Student: How does a nanobody grip a surface where acidic side chains, which are costly to pull out of water, surround a few hydrophobic valines? That is the problem posed by a helix and neighboring strand of an HMA domain-containing protein from Corynebacterium.

The target is: MTKNYSISGPSTEAAVDSLVDEVQLVRGIHTVDVDLENGRLTVSGEDFSGEEILQAIATAGYTLTNE

The starting nanobody is: QLQLVESGGGLVQAGGSLRLSCTASGSMRYMGWFRQGPGKEREFVAVINTQSGRPYYVDSVKGRFTISRDNAKNTLYLQMNSLKSEDTAVYYCAAASRYNRKDADYWGKGTRVTVSS

This is the structural model for those sequences.
Amino acid sequence: MTKNYSISGPSTEAAVDSLVDEVQLVRGIHTVDVDLENGRLTVSGEDFSGEEILQAIATAGYTLTNE
Amino acid sequence: QLQLVESGGGLVQAGGSLRLSCTASGSMRYMGWFRQGPGKEREFVAVINTQSGRPYYVDSVKGRFTISRDNAKNTLYLQMNSLKSEDTAVYYCAAASRYNRKDADYWGKGTRVTVSS
Repeated sequence: MTKNYSISGPSTEAAVDSLVDEVQLVRGIHTVDVDLENGRLTVSGEDFSGEEILQAIATAGYTLTNE
Repeated sequence: QLQLVESGGGLVQAGGSLRLSCTASGSMRYMGWFRQGPGKEREFVAVINTQSGRPYYVDSVKGRFTISRDNAKNTLYLQMNSLKSEDTAVYYCAAASRYNRKDADYWGKGTRVTVSS
């Protein structure tokens, strides 16, 4: 299962690490790909909760955008 | 095009320690170790973000294994303490541009670790 999110937030390496940290803690996540040039977070895994991903994004200091 | 060469594998008694090394021809954002035990699928062991130094481990090795990197030498290490028979495996150095617990972009050929009782 793969989901894409449009996100906005800080572009420093420390901030990206915090996003990866929070997202990889969500049960069932295997892959976390952060592409700030395009403002995109792509996650893959099995049986993971979309609500927990949204919470991880917010906890890391990022916001969802509408493209 | 990225080359990874592991060393340091061998036979060790349970409870013992072993340090693996991986020399790389360059670096990627994530570098780490996977292992494949007899009759098992390859599994994630540890990865380090080469820019921040942030490590991530599989739960079964937390507190026993430490991943580290010498940036000046492009060398990745895995310090393995309190070894158990279930740690017996071929250990692969791996590199990737993104966080991935299932796969990597580049692989070494592996170094064998055997833990005996």

Tutor: Numbering runs sequentially along each chain, not by an antibody scheme. Every structure and binding effect here is computed, not measured. At the start, binder residues between 49 and 56 face the target's helix at Glu13, Asp17, Asp21 and Gln24. Binder residues 98 to 102 follow its strand, His30 to Asp33. Each design modifies the best one so far, the parent.

Student: What does asparagine in place of Gln51 do?

Tutor: It is predicted to boost binding, and is carried forward. Gln51 rests against the target's Glu13, whereas asparagine hydrogen-bonds to it. The shorter side chain may position its amide better, although binder Ser52 loses its hydrogen bond to target Asp17.

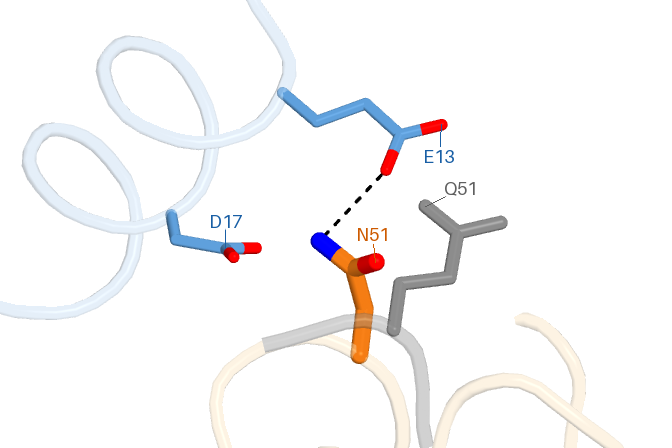
Asparagine in place of Gln51 near target Glu13 and Asp17, with the old side chain gray, the new one orange and target residues blue. Here and below, any dashes link polar atoms that lie close in one sampled model; the text counts only contacts that most of the models share.

Student: And histidine in place of Asn51, with phenylalanine in place of Tyr99?

Tutor: That design is predicted to bind far more weakly, and has no reliable pose. In the parent, Tyr99 lies against target Val20, Gln24 and Val32 and hydrogen-bonds to Gln24. Phenylalanine lacks the hydroxyl, while histidine may disturb the bond to Glu13. Either could be responsible.

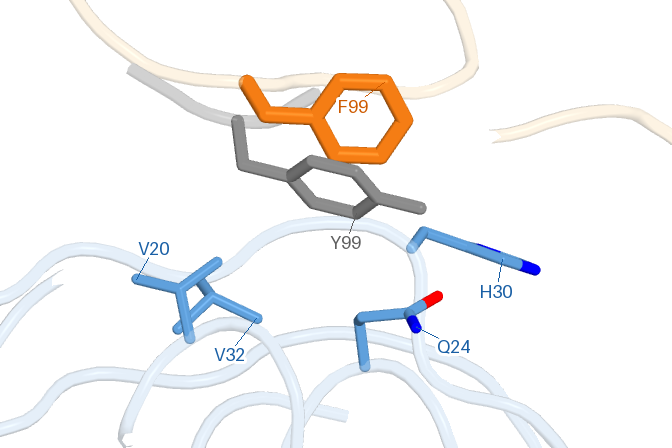
Phenylalanine in place of Tyr99, overlaid on the parent's pose, with target Val20, Gln24, His30 and Val32.

Student: What about tyrosine in place of Arg98 and arginine in place of Lys102?

Tutor: Together they are predicted to boost binding greatly, giving a new parent. Position 98 trades its salt bridge with target Asp33 for a ring lying against Val32 and Asp33. Arg102 keeps the contact with target His30 and adds a hydrogen bond, while binder Arg29 loses a salt bridge to Glu13. The credit cannot be divided from this pair alone.

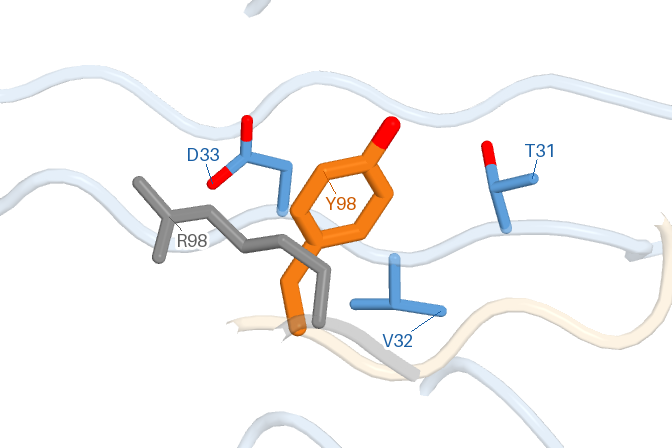
Tyrosine in place of Arg98, with target Thr31, Val32 and Asp33.

Student: Isoleucine in place of Arg29, with glutamine in place of Arg54?

Tutor: This is predicted to diminish binding sharply. In the parent, Arg29 forms a salt bridge with target Asp17, and Arg54 with Asp21. The variant cannot be placed with confidence, but removing two positive charges opposite an acidic helix is a plausible cause.

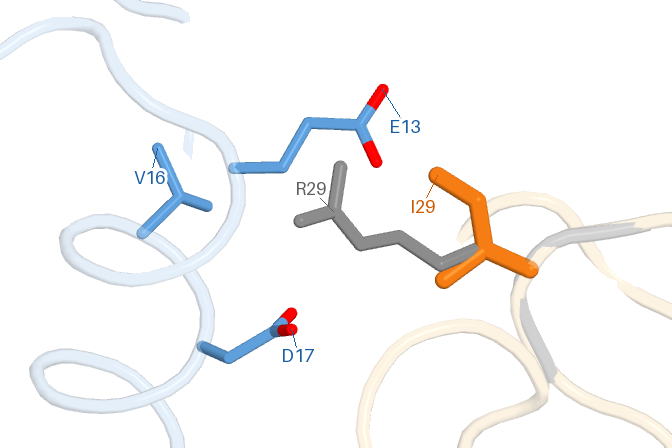
Isoleucine in place of Arg29, overlaid on the parent's pose, with target Glu13, Val16 and Asp17.

Student: How about tryptophan in place of Arg101 and threonine in place of Arg102?

Tutor: The pair is predicted to bind much more weakly. Both arginines engage target His30 in the parent, Arg101 through a hydrogen bond between backbones. With two substitutions and no trustworthy pose, this design cannot show which one matters.

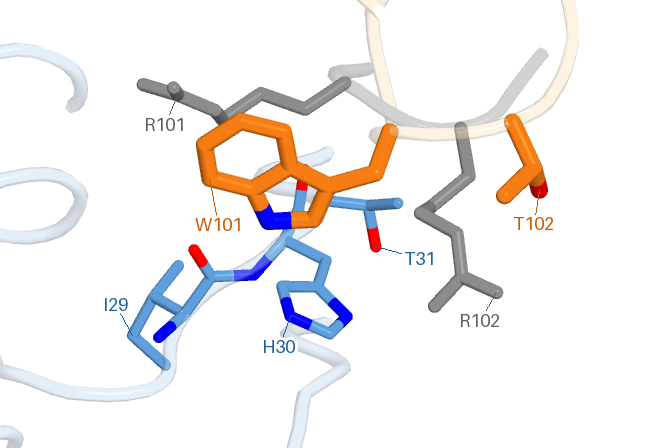
Tryptophan and threonine in place of Arg101 and Arg102, overlaid on the parent's pose, with target Ile29, His30 and Thr31.

Student: What happens with tryptophan in place of Tyr56?

Tutor: It is predicted to diminish binding greatly. Tyr56 hydrogen-bonds to target Asp21 and leans on Gln24. Tryptophan is larger and has no hydroxyl, so it may fit poorly in this parent, though its placement is too uncertain to tell.

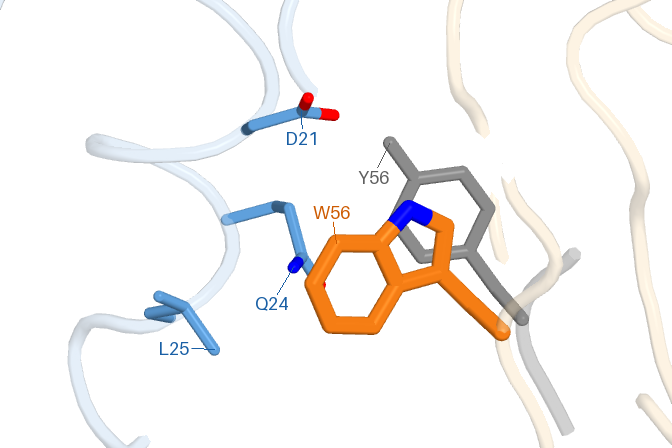
Tryptophan in place of Tyr56, with target Asp21, Gln24 and Leu25.

Student: And proline in place of Arg54?

Tutor: The nanobody is predicted to bind far more weakly, with no dependable pose. Proline cannot replace the salt bridge to target Asp21, and it also restricts the backbone, so both charge and loop shape may suffer.

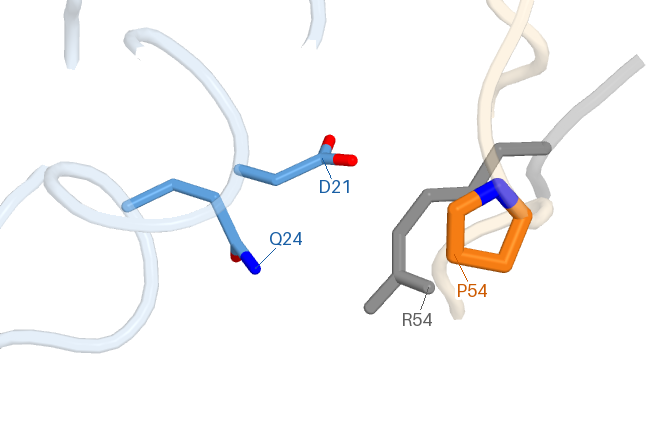
Proline in place of Arg54, overlaid on the parent's pose, with target Asp21 and Gln24.

Student: Tyrosine in place of Arg29, with glutamine in place of Arg102?

Tutor: These are predicted to diminish binding severely. The parent's salt bridge from Arg29 to target Asp17 becomes impossible, and the hydrogen bond from position 102 to His30 is at risk. The new contacts are unclear, but losing positive charge near an acidic target is again a reasonable suspect.

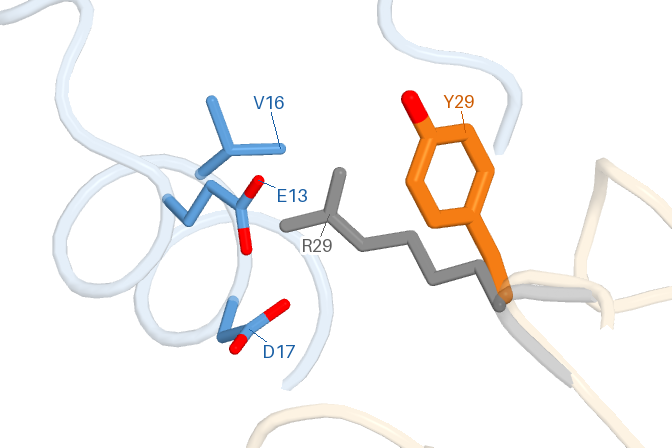
Tyrosine in place of Arg29, overlaid on the parent's pose, with target Glu13, Val16 and Asp17.

Student: What does threonine in place of Arg102 do alone?

Tutor: This design is predicted to bind more tightly and becomes the parent. Threonine still touches target His30 but lacks arginine's hydrogen bond, so the contacts do not explain the gain. It does suggest that tryptophan at 101 is the liability in the earlier pair.

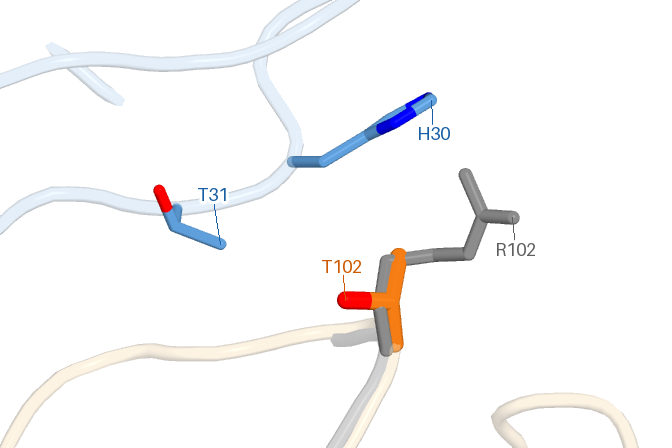
Threonine in place of Arg102, with target His30 and Thr31.

Student: How about asparagine in place of Arg54 and arginine in place of Tyr98?

Tutor: That combination is predicted to bind much more weakly. The salt bridge to target Asp21 becomes a hydrogen bond, Arg98 regains its salt bridge with Asp33, and binder Tyr99 loses contact with Thr31. Salt bridges are apparently not interchangeable, though either substitution could carry the cost.

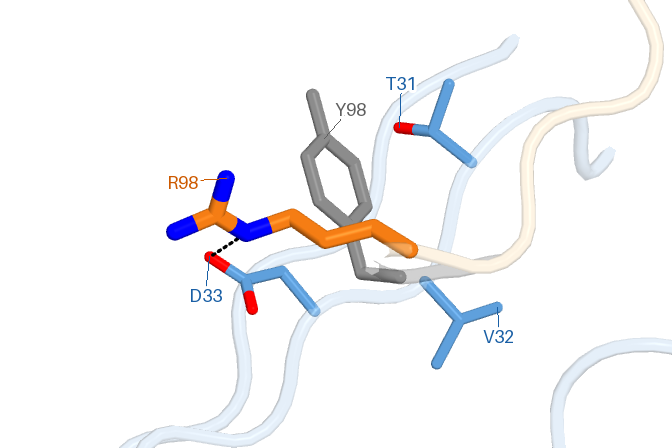
Arginine in place of Tyr98, with target Thr31, Val32 and Asp33.

Student: And isoleucine in place of Tyr56?

Tutor: It is predicted to diminish binding sharply. Both residues sit against target Gln24, so the contacts offer no clear explanation. A flat ring may cover the glutamine better than a branched aliphatic chain does.

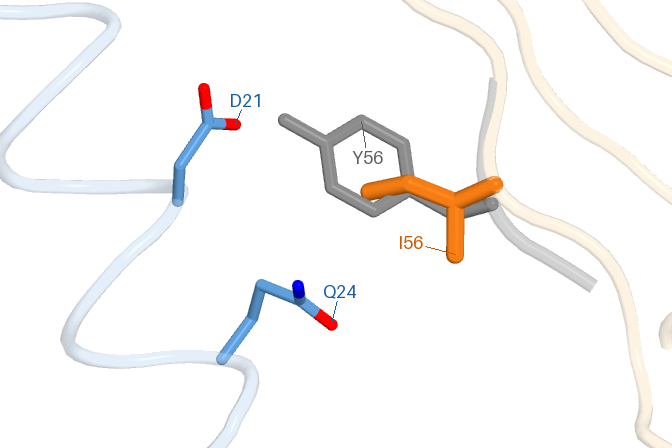
Isoleucine in place of Tyr56, with target Asp21 and Gln24.

Student: What about tryptophan in place of Tyr30 and serine in place of Asn49?

Tutor: The result is predicted to bind far more weakly, and its pose is uncertain. In the parent, Tyr30 only grazes target Asp17 and Val20, while Asn49 hydrogen-bonds to Asp17. Serine may be too short to reach, or tryptophan may crowd the helix.

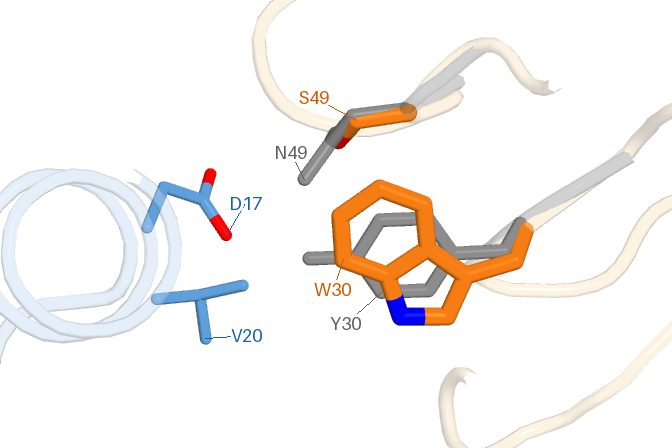
Tryptophan and serine in place of Tyr30 and Asn49, overlaid on the parent's pose, with target Asp17 and Val20.

Student: Leucine in place of both Tyr99 and Asn100?

Tutor: This is predicted to diminish binding greatly, and the nanobody shifts. Tyr99 spans helix and strand, pairing its backbone with target Val32, whereas Leu99 makes only a backbone hydrogen bond to Gln24. Position 100 moves from target Thr31 to His30. Binder Tyr30 and Phe44 pick up contacts with Asp21 and Leu25, but Arg54 loses its salt bridge, and Trp-free positions 56 and 98 come away from Gln24 and Asp33. The original pair probably helps align the whole interface.

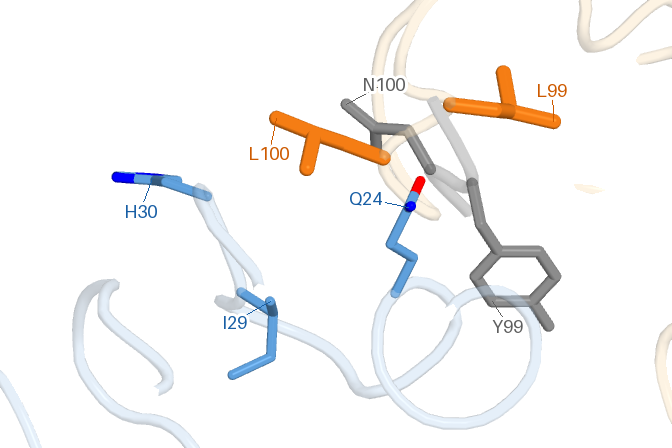
Leucines in place of Tyr99 and Asn100, with the parent overlaid on the new pose, beside target Gln24, Ile29 and His30.

Student: What of arginine in place of Tyr98, with glutamate in place of Asp103?

Tutor: The design is predicted to bind much more weakly. The salt bridge to target Asp33 returns, but binder Tyr99 and Arg101 lose their packing against Thr31 and His30. Neither residue at 103 contacts the target consistently, which points toward the lost ring at 98, although glutamate could affect the loop indirectly.

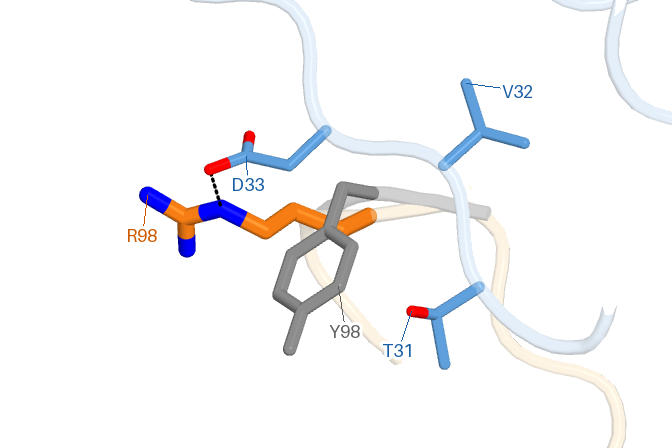
Arginine in place of Tyr98, with target Thr31, Val32 and Asp33.

Student: And histidine in place of Arg101?

Tutor: It is predicted to diminish binding severely, leaving no reliable pose. Arg101 rests against target His30 and pairs with its backbone. Histidine could in principle make the same backbone bond, so arginine's charge or shape probably matters too.

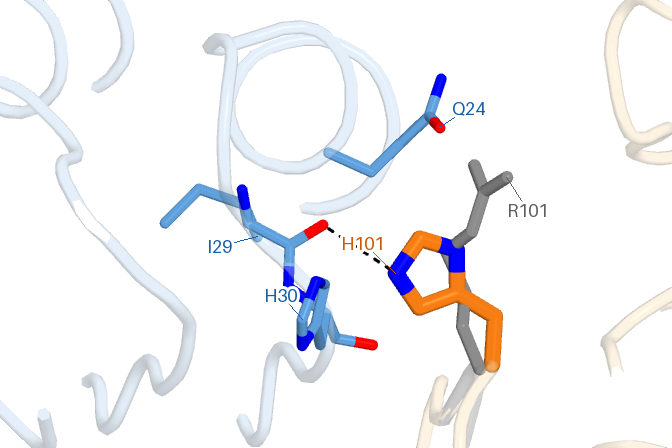
Histidine in place of Arg101, with target Gln24, Ile29 and His30.

Student: What about tryptophan in place of Tyr56 and serine in place of Asn100?

Tutor: This design is predicted to bind more tightly, and both substitutions are kept. Trp56 adds a hydrogen bond to target Gln24 and Ser100 adds one to Thr31, each retaining its packing, although binder Tyr99 and Arg101 lose theirs against Thr31 and His30. Tryptophan alone fares badly in the earlier parent, so its effect seems to depend on Ser100, Thr102 or both.

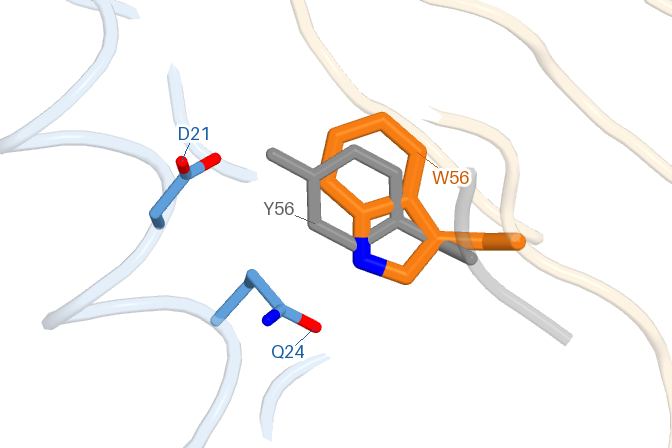
Tryptophan in place of Tyr56, with target Asp21 and Gln24.

Student: Which design is best overall?

Tutor: That last one, which is predicted to bind far more tightly than the start. It carries Asn51, Trp56, Tyr98, Ser100 and Thr102.

Its sequence is: QLQLVESGGGLVQAGGSLRLSCTASGSMRYMGWFRQGPGKEREFVAVINTNSGRPWYVDSVKGRFTISRDNAKNTLYLQMNSLKSEDTAVYYCAAASYYSRTDADYWGKGTRVTVSS

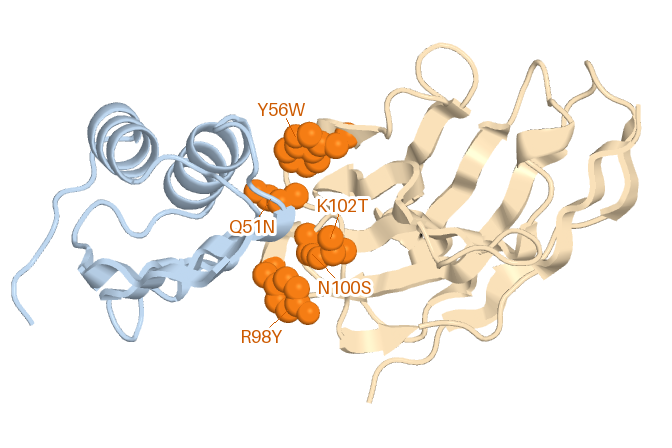
The final complex, with the target pale blue, the binder pale orange and side chains that differ from the start as orange spheres.

Student: So what does this target want from a binder?

Tutor: Along the acidic helix, the predictions favor positive charges and hydrogen-bond donors: binder Arg29 and Asn49 for target Asp17, and Arg54 for Asp21. They favor an aromatic ring at 56 against Gln24, with tryptophan suiting only some backgrounds. At the center, binder Tyr99 covers target Val20 and Val32 while hydrogen-bonding to Gln24.

Along the strand, they favor tyrosine at 98 over an arginine paired with target Asp33, small hydroxyl-bearing residues at 100 and 102 beside Thr31 and His30, and Arg101 bonded to the backbone of His30. They argue against removing the arginines facing the helix, putting aliphatic side chains at 56 or at 99 and 100 together, and placing a ring at 101.